Designing a minibinder against flavodoxin

The target was flavodoxin, a small electron-transfer protein that carries a flavin cofactor. The binding site lay mostly on its loops, where aromatic side chains sat among acidic ones. Both the structures and the binding effects were predictions drawn from computer-generated interfaces, and nothing was measured.

The target sequence was: MQPTGLFYGSSTGNTATAARDIAQALGNVTLHDIAETSADTLLSYSNIILGASTWGFGELQDDWQQFLPGMAELDLAGKTVALFGLGDQYSYSDVFLDAMGTIHDTVVACGATVVGAWPTDGYEFEASSAVKNGSFAGLALDADNQNDMTPQRIQQWTAQLTTMFR

The starting binder was: QRLSPRERRFASEFPVAKQLARVVARELGIPPNIKNKRFKKVLKPARKLVHENFEWLVEQGIAKQ

The predicted pose of the binder on its target:
Amino acid sequence: MQPTGLFYGSSTGNTATAARDIAQALGNVTLHDIAETSADTLLSYSNIILGASTWGFGELQDDWQQFLPGMAELDLAGKTVALFGLGDQYSYSDVFLDAMGTIHDTVVACGATVVGAWPTDGYEFEASSAVKNGSFAGLALDADNQNDMTPQRIQQWTAQLTTMFR
Amino acid sequence: QRLSPRERRFASEFPVAKQLARVVARELGIPPNIKNKRFKKVLKPARKLVHENFEWLVEQGIAKQ
């Protein structure tokens, strides 16, 4: 498996913790906090992981709001991208993981191949723009309501990625 | 923890919205449990109302910035 770049935006630390745990489980991962990273850094990797939390009424975490315009201008053809998202399926049930849905749409428009789709089974939500063709576009994590399941979800998802990354 | 002003406002709004939703739920006979489907349907408009009126709610002493 070629080296992976993991790019995350984190305000309360939950996304950063998940990013570290994913990197540990997958191996050969370089972590990038997007608050301190140029979007052009994505071009150095064939395997990319993008992680974000959802805020407000389905909006991107603040560092992602600043990073996304630069990323949207890139040519990501030939890149394999996997996504993970943090959300609160009960308190923000109508916008569950919407930031991951926005990031998905952006990287697809840039020509990336998205892998690592995740089942919606085991989640209770009213609406999510991260659902694509009946599955989440990436790993769904809920540190507020289901954090005891996070280690197993990360382990299963990263095992899946080893078969899909280059 | 690195909350921006925008993120801090969302975090300040939520307790007010949850309390509003609990008041409405009590009037409607809905359990104020965040996992209850009927309560979630009250919580959504409550969050929107608080967001749209947050500056006024601060002026009235109901919320804080």

Let us get our bearings. The binder's opening loop and the start of its first helix met target S11, W55 and the acidic D33, E59 and D62. The rest of that helix, a connecting loop and the second helix faced target F57, Y90, S91, Y92, D94 and E126. Each variant was built on, and compared with, the best design so far, which we will call the reference.

1. The K37Y substitution was predicted to be about neutral with respect to affinity for flavodoxin. The lysine, in the binder's second helix, only grazed target E126, and the tyrosine did the same. Binder F10 gained a contact with target W55, without evident benefit. The starting design remained the reference.

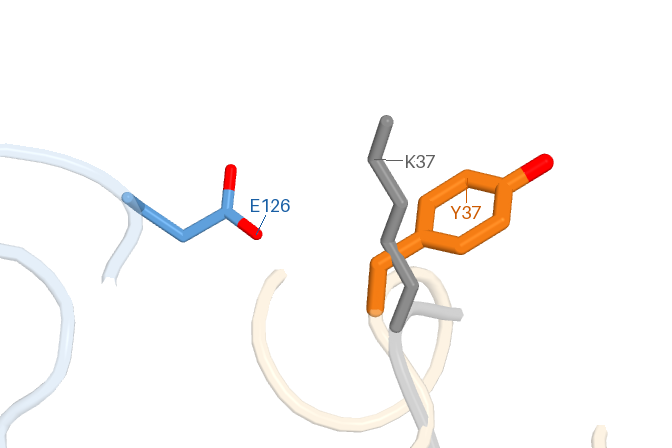
K37Y is shown near target E126, with the old side chain gray, the new one orange and target residues blue. Here and below, any dashes link polar atoms that lie close in one sampled model; a bond that most other predictions lack is treated as absent in the text.

2. Following I34M and K40M, the modelled complex was far less stable. In the binder's connecting loop, I34 had rested against target Y90 and S91, while K40 in the second helix touched target Y90, hydrogen-bonded to S93 and formed a salt bridge with E126. Methionine cannot supply that charge pairing, but the variant could not be placed reliably, so the cause stayed uncertain. Neither change was kept.

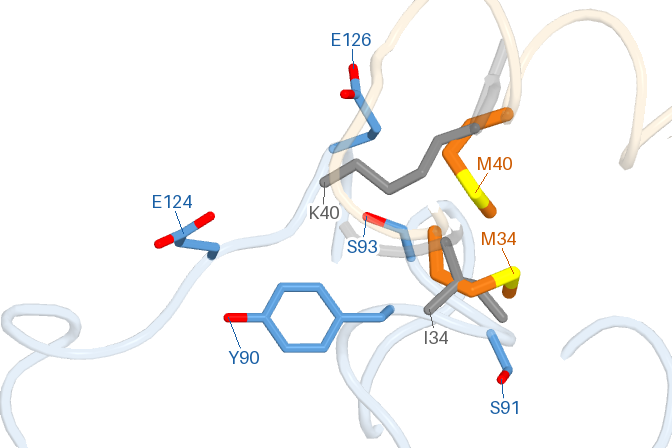
K40M and I34M are shown with target Y90, S91, S93 and E126.

3. Swapped into the reference, K48Y boosted predicted binding. The lysine, in the second helix, had scarcely reached target F57, whereas the tyrosine settled against it. A broad ring probably gave that phenylalanine a better partner than a flexible, charged chain. Elsewhere, binder F10 picked up target W55, and binder R47 lost its hydrogen bond to the backbone of target G56. This variant became the reference.

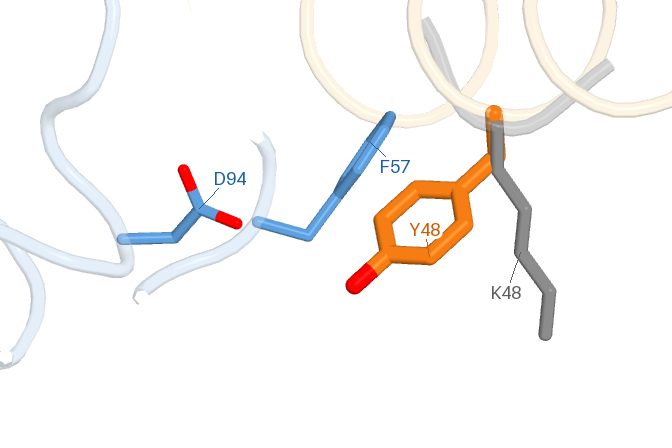
K48Y is shown with target F57 and D94.

4. Next came K44R, and the result was a looser predicted binder than the reference. The second-helix lysine had leaned on target D94, and arginine kept that contact and added a salt bridge. Binder K37 also met target E126, and binder R47 regained its bond to target G56. These apparent gains did not explain the outcome, and K44 stayed.

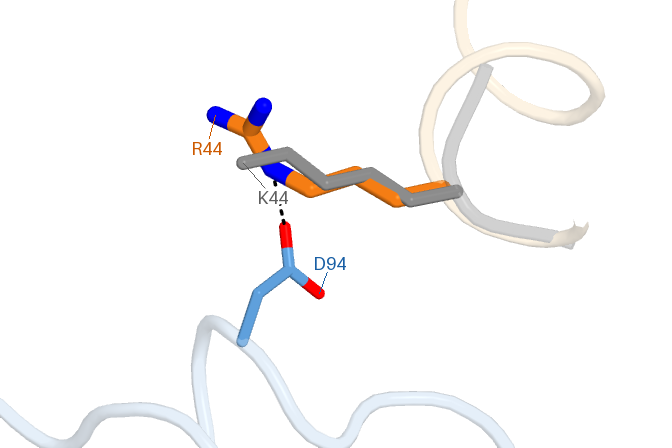
K44R is shown beside target D94.

5. Together, the I34F and Y48F substitutions greatly reduced predicted affinity. At binder position 48, phenylalanine still lay against target F57, though without the hydroxyl. In the connecting loop, I34 had sat against target Y90, but F34 only brushed Y90 and S91. A poorly fitting ring in that loop was a plausible cause, although the two changes were not separated. Both were discarded.

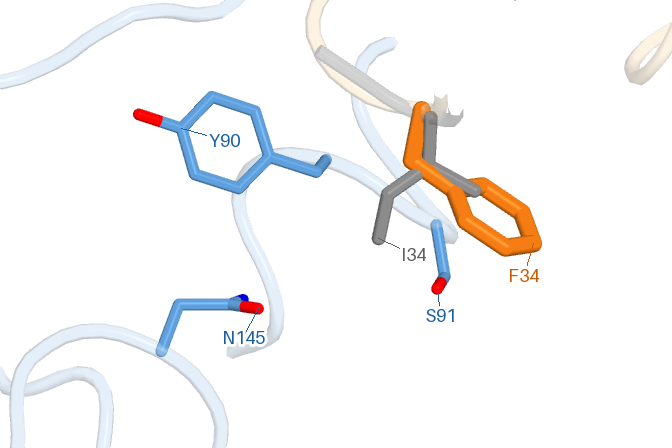
I34F is shown with target Y90, S91 and N145.

6. Following I34L and H51I, the complex was predicted to be much less stable. Binder I34 had contacted target Y90, and H51 in the second helix had contacted target F57. No dependable arrangement emerged for the variant, so the reference stood. Each replacement of I34 had now fared badly, hinting that its shape mattered, but each had come with another substitution.

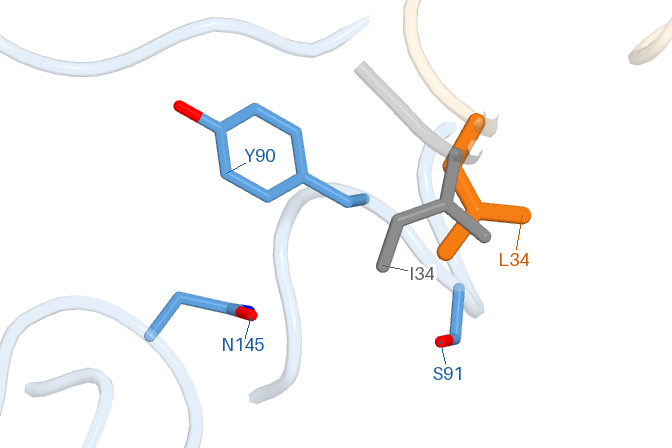
I34L is shown with target Y90, S91 and N145.

7. Introduced into the reference, R47Q severely impaired predicted binding. From the second helix, the arginine had lain against target F57 and Y92 while forming a salt bridge with D94. Glutamine is shorter and uncharged, and with it the binder's position became uncertain. Arginine probably suited this spot because it could serve aromatic and acidic neighbours at once. It was retained.

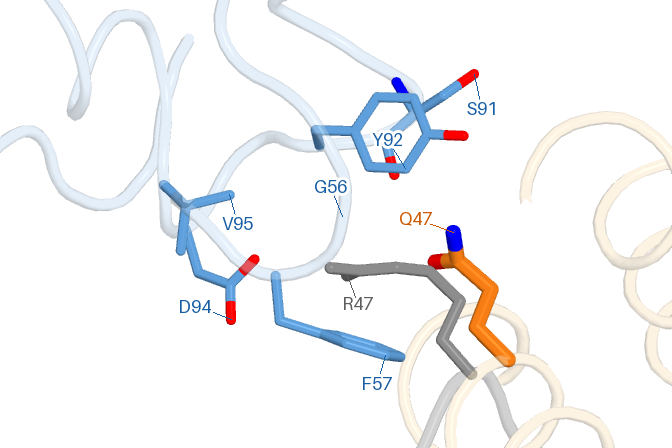
R47Q is shown with target F57, Y92 and D94.

8. The next candidate was F14L, which gave a tighter predicted binder than the reference. Leucine, in the first helix, touched target S91 and Y92 just as phenylalanine had, and binder K18 gained a hydrogen bond to target S91. The smaller hydrophobic side chain may have let the helix sit more comfortably against this target loop. F14L was carried forward alongside K48Y.

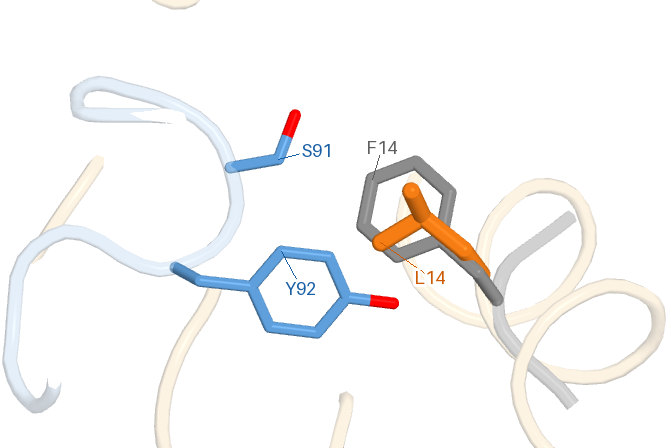
F14L is shown with target S91 and Y92.

9. The paired F10L and K40R substitutions enhanced predicted affinity. In the first helix, L10 kept contact with target W55 and G56 but gave up F57. In the second, R40 stayed against target Y90, lost the hydrogen bond to S93, and shifted its salt bridge from E126 to E124. A better leucine fit or arginine's longer reach could have helped, but neither was tested alone. Both entered the reference.

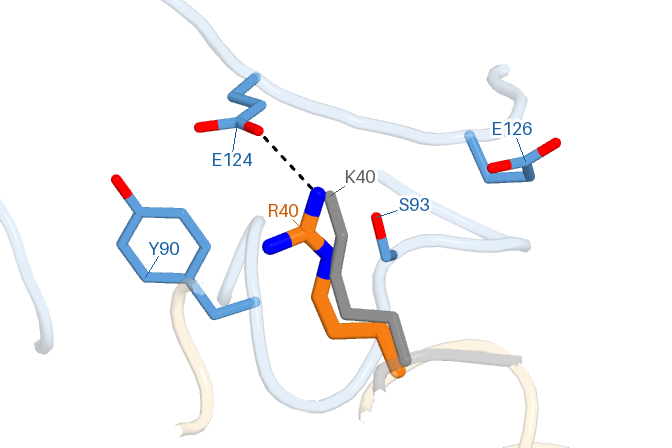
K40R is shown with target Y90, S93, E124 and E126.

10. Following R2K and E7N, the computed complex was less stable. In the opening loop, K2 kept the backbone hydrogen bond with target S11 but lost the salt bridge to D33. In the first helix, N7 still touched target W55 and hydrogen-bonded to D62, but no longer to S11. Binder S4 and R6 also let go of target D62, and R6 lost the backbone of target L60. These losses apparently outweighed any relief from removing a negative charge beside target D62, and the pair was dropped.

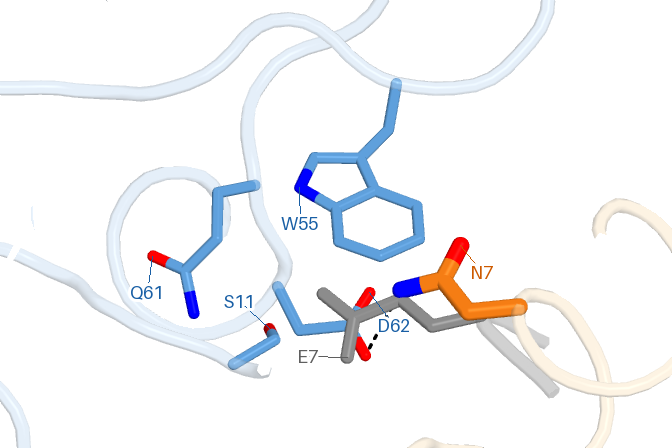
E7N is shown with target S11, W55 and D62.

11. Swapped into the reference, R2N and L10H impaired predicted binding. Like lysine, asparagine at binder position 2 preserved the backbone bond to target S11 without the salt bridge to D33. Histidine at position 10 stayed on target G56, traded W55 for F57 and hydrogen-bonded to E59. Either lost interaction might have mattered, and neither change was adopted.

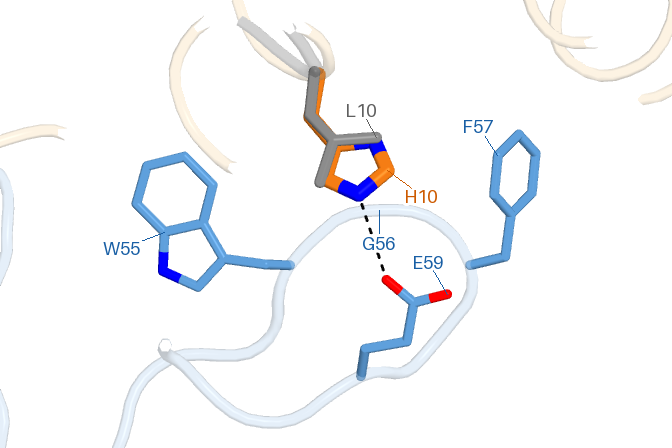
L10H is shown with target W55, G56, F57 and E59.

12. When K41N was evaluated, the variant was predicted to bind about as tightly as the reference. This second-helix lysine had only skimmed target E126, and asparagine made no consistent contact with the target. There was presumably little to lose at the edge of the interface. The reference was unchanged.

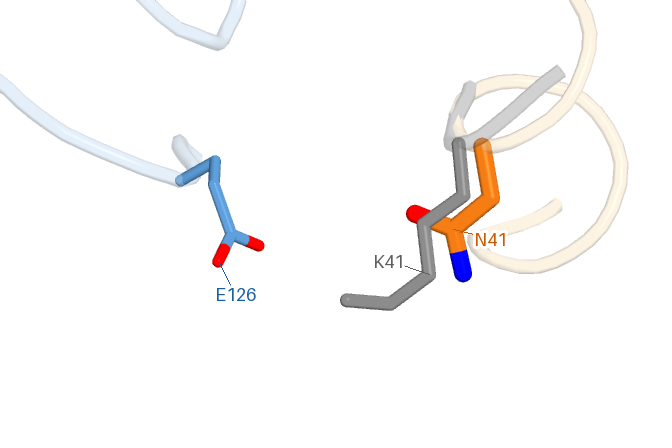
K41N is shown near target E126.

13. The R6K and R47E substitutions sharply reduced predicted affinity. Binder R6, in the first helix, had formed salt bridges with target E59 and D62 and a hydrogen bond to the backbone of L60. Binder R47 had engaged target F57, Y92 and D94. The variant had no trustworthy placement and was set aside. Charge reversal beside target D94 was a likely contributor, given how R47Q had fared, though R6K could have added to the damage.

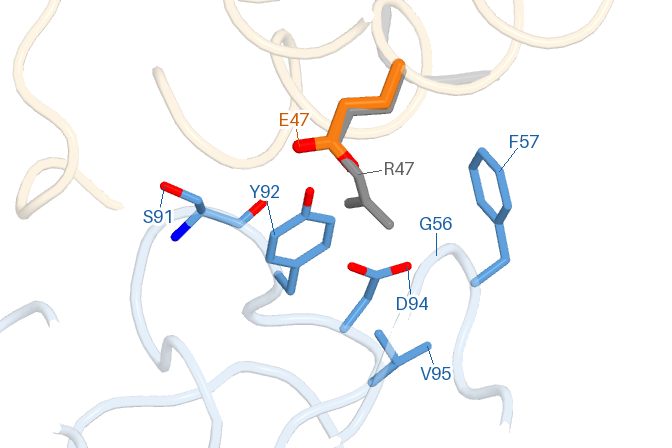
R47E is shown laid onto the earlier design's pose, with target F57, Y92 and D94.

14. Following R2F and L43M, the modelled complex was less stable. Phenylalanine at binder position 2 lost both the salt bridge to target D33 and the backbone bond to S11, which it now hardly reached. Methionine in the second helix met target S91 as leucine had. The contacts pointed toward R2F without isolating it, and both changes were left behind.

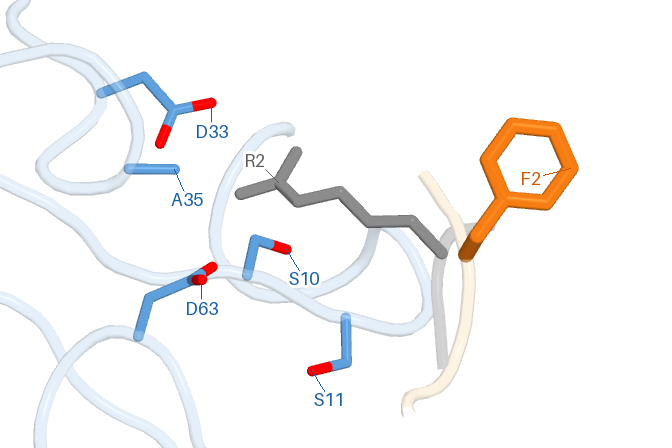
R2F is shown with target S10, S11, D33 and D63.

15. Placed in the reference, E7Y greatly impaired predicted binding. The glutamate had hydrogen-bonded to target S11 and the backbone of D62, whereas tyrosine lay against T12 and W55 without those bonds. Binder Q1 gained a backbone partner in target T12, but binder L3 and L10 came off target W55, and binder S4 left target D62. The bulky ring seemed to disturb its whole neighbourhood, and E7 stayed.

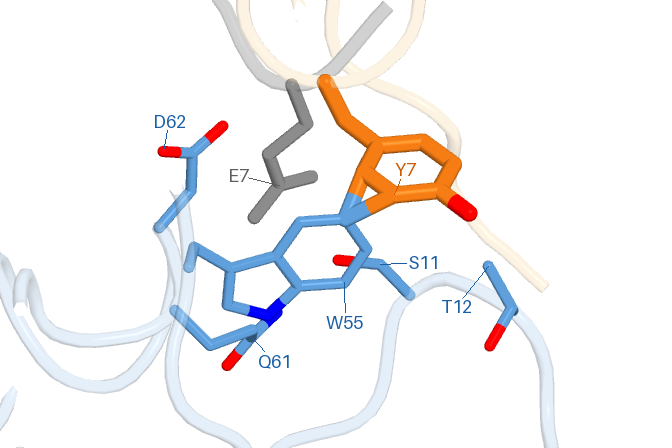
E7Y is shown with target S11, T12, W55 and D62.

16. Then came L14I with L43V, giving a binder expected to be about as tight as the reference. Isoleucine in the first helix kept target Y92 but lost S91, and the shorter valine in the second helix drew back to a glancing contact with that serine. Some loss of packing around target S91 thus appeared tolerable. The reference kept both leucines.

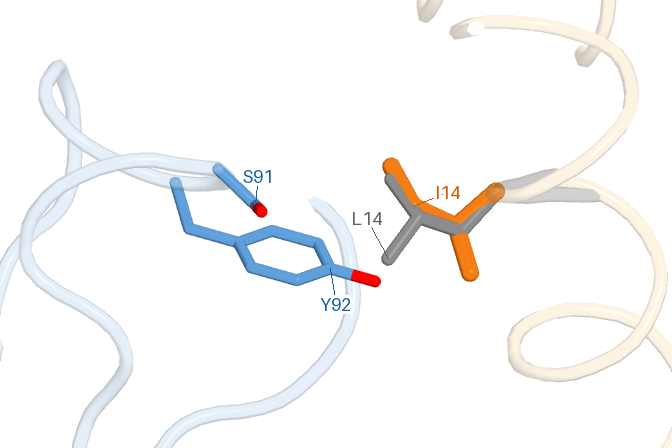
L14I is shown with target S91 and Y92.

17. The E7R substitution strongly reduced predicted affinity. On paper it looked attractive: glutamate had sat close to the like-charged target D62, and arginine formed salt bridges with target E59 and D62 while still touching W55. However, the hydrogen bonds to target S11 and the D62 backbone disappeared, and binder R7 took over the bond to the target L60 backbone from binder R6. Those specific bonds probably mattered more than matching charges. The change was not kept.

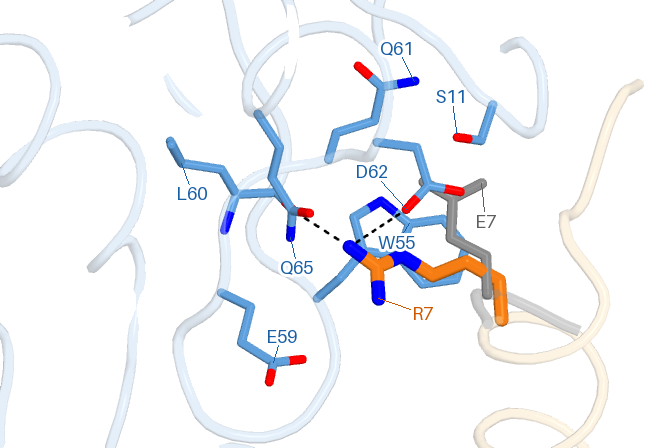
E7R is shown with target S11, W55, E59, L60 and D62.

18. Following R6T, the complex was predicted to be less stable. The first-helix arginine had reached target E59, D62 and the backbone of L60, while threonine found no lasting partner. A short, neutral side chain presumably could not engage this acidic patch, and R6 remained.

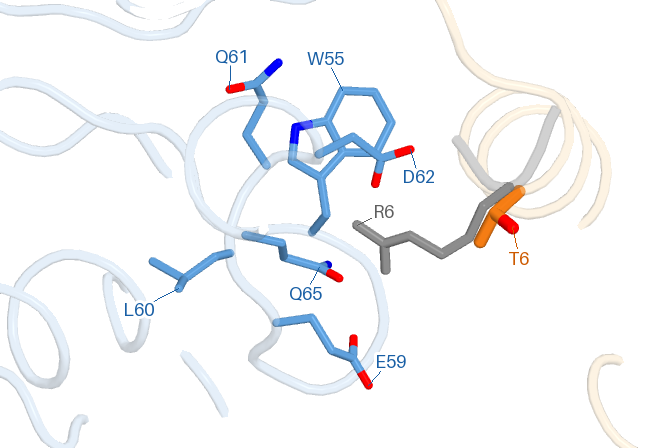
R6T is shown with target E59, L60 and D62.

The best design overall was therefore variant 9, which carried F10L, F14L, K40R and K48Y. Its predicted binding was far better than that of the starting design, and its interface was modelled with confidence.

Its sequence was: QRLSPRERRLASELPVAKQLARVVARELGIPPNIKNKRFRKVLKPARYLVHENFEWLVEQGIAKQ

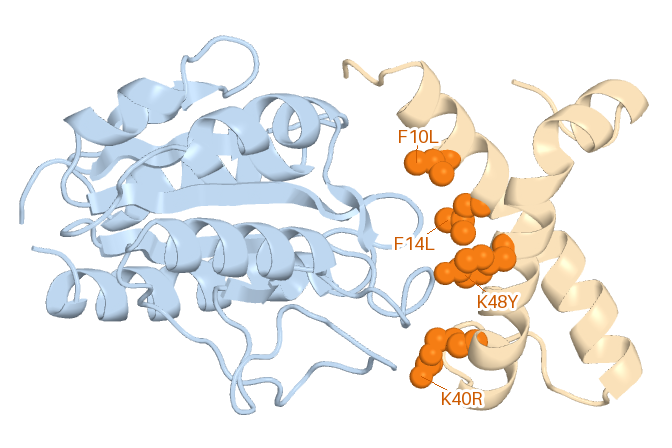
The whole final complex is shown with the target pale blue, the binder pale orange and the side chains that differ from the start as orange spheres.

So what did flavodoxin want from a binder? The predictions favored arginine at binder position 47, against target F57, Y92 and D94, and at position 6, facing target E59 and D62. They also favored glutamate at position 7, hydrogen-bonded to target S11 and the D62 backbone despite the nearby negative charge. Tyrosine was preferred over lysine at binder position 48, against target F57, and leucine over phenylalanine at position 14, against target Y92.

On the less certain evidence of paired substitutions, the predictions favored binder R2 for target D33, binder L10 for target W55, binder I34 for target Y90, and binder R40 for target Y90 and E124. The peripheral binder positions 37 and 41 tolerated the changes tried.

What the predictions disfavored was shortening the key arginines or removing their charge, placing tyrosine or arginine at position 7, and probably reshaping I34. Nor was a new salt bridge enough on this acidic surface, since K44R and E7R both added charge pairing and both lowered predicted affinity.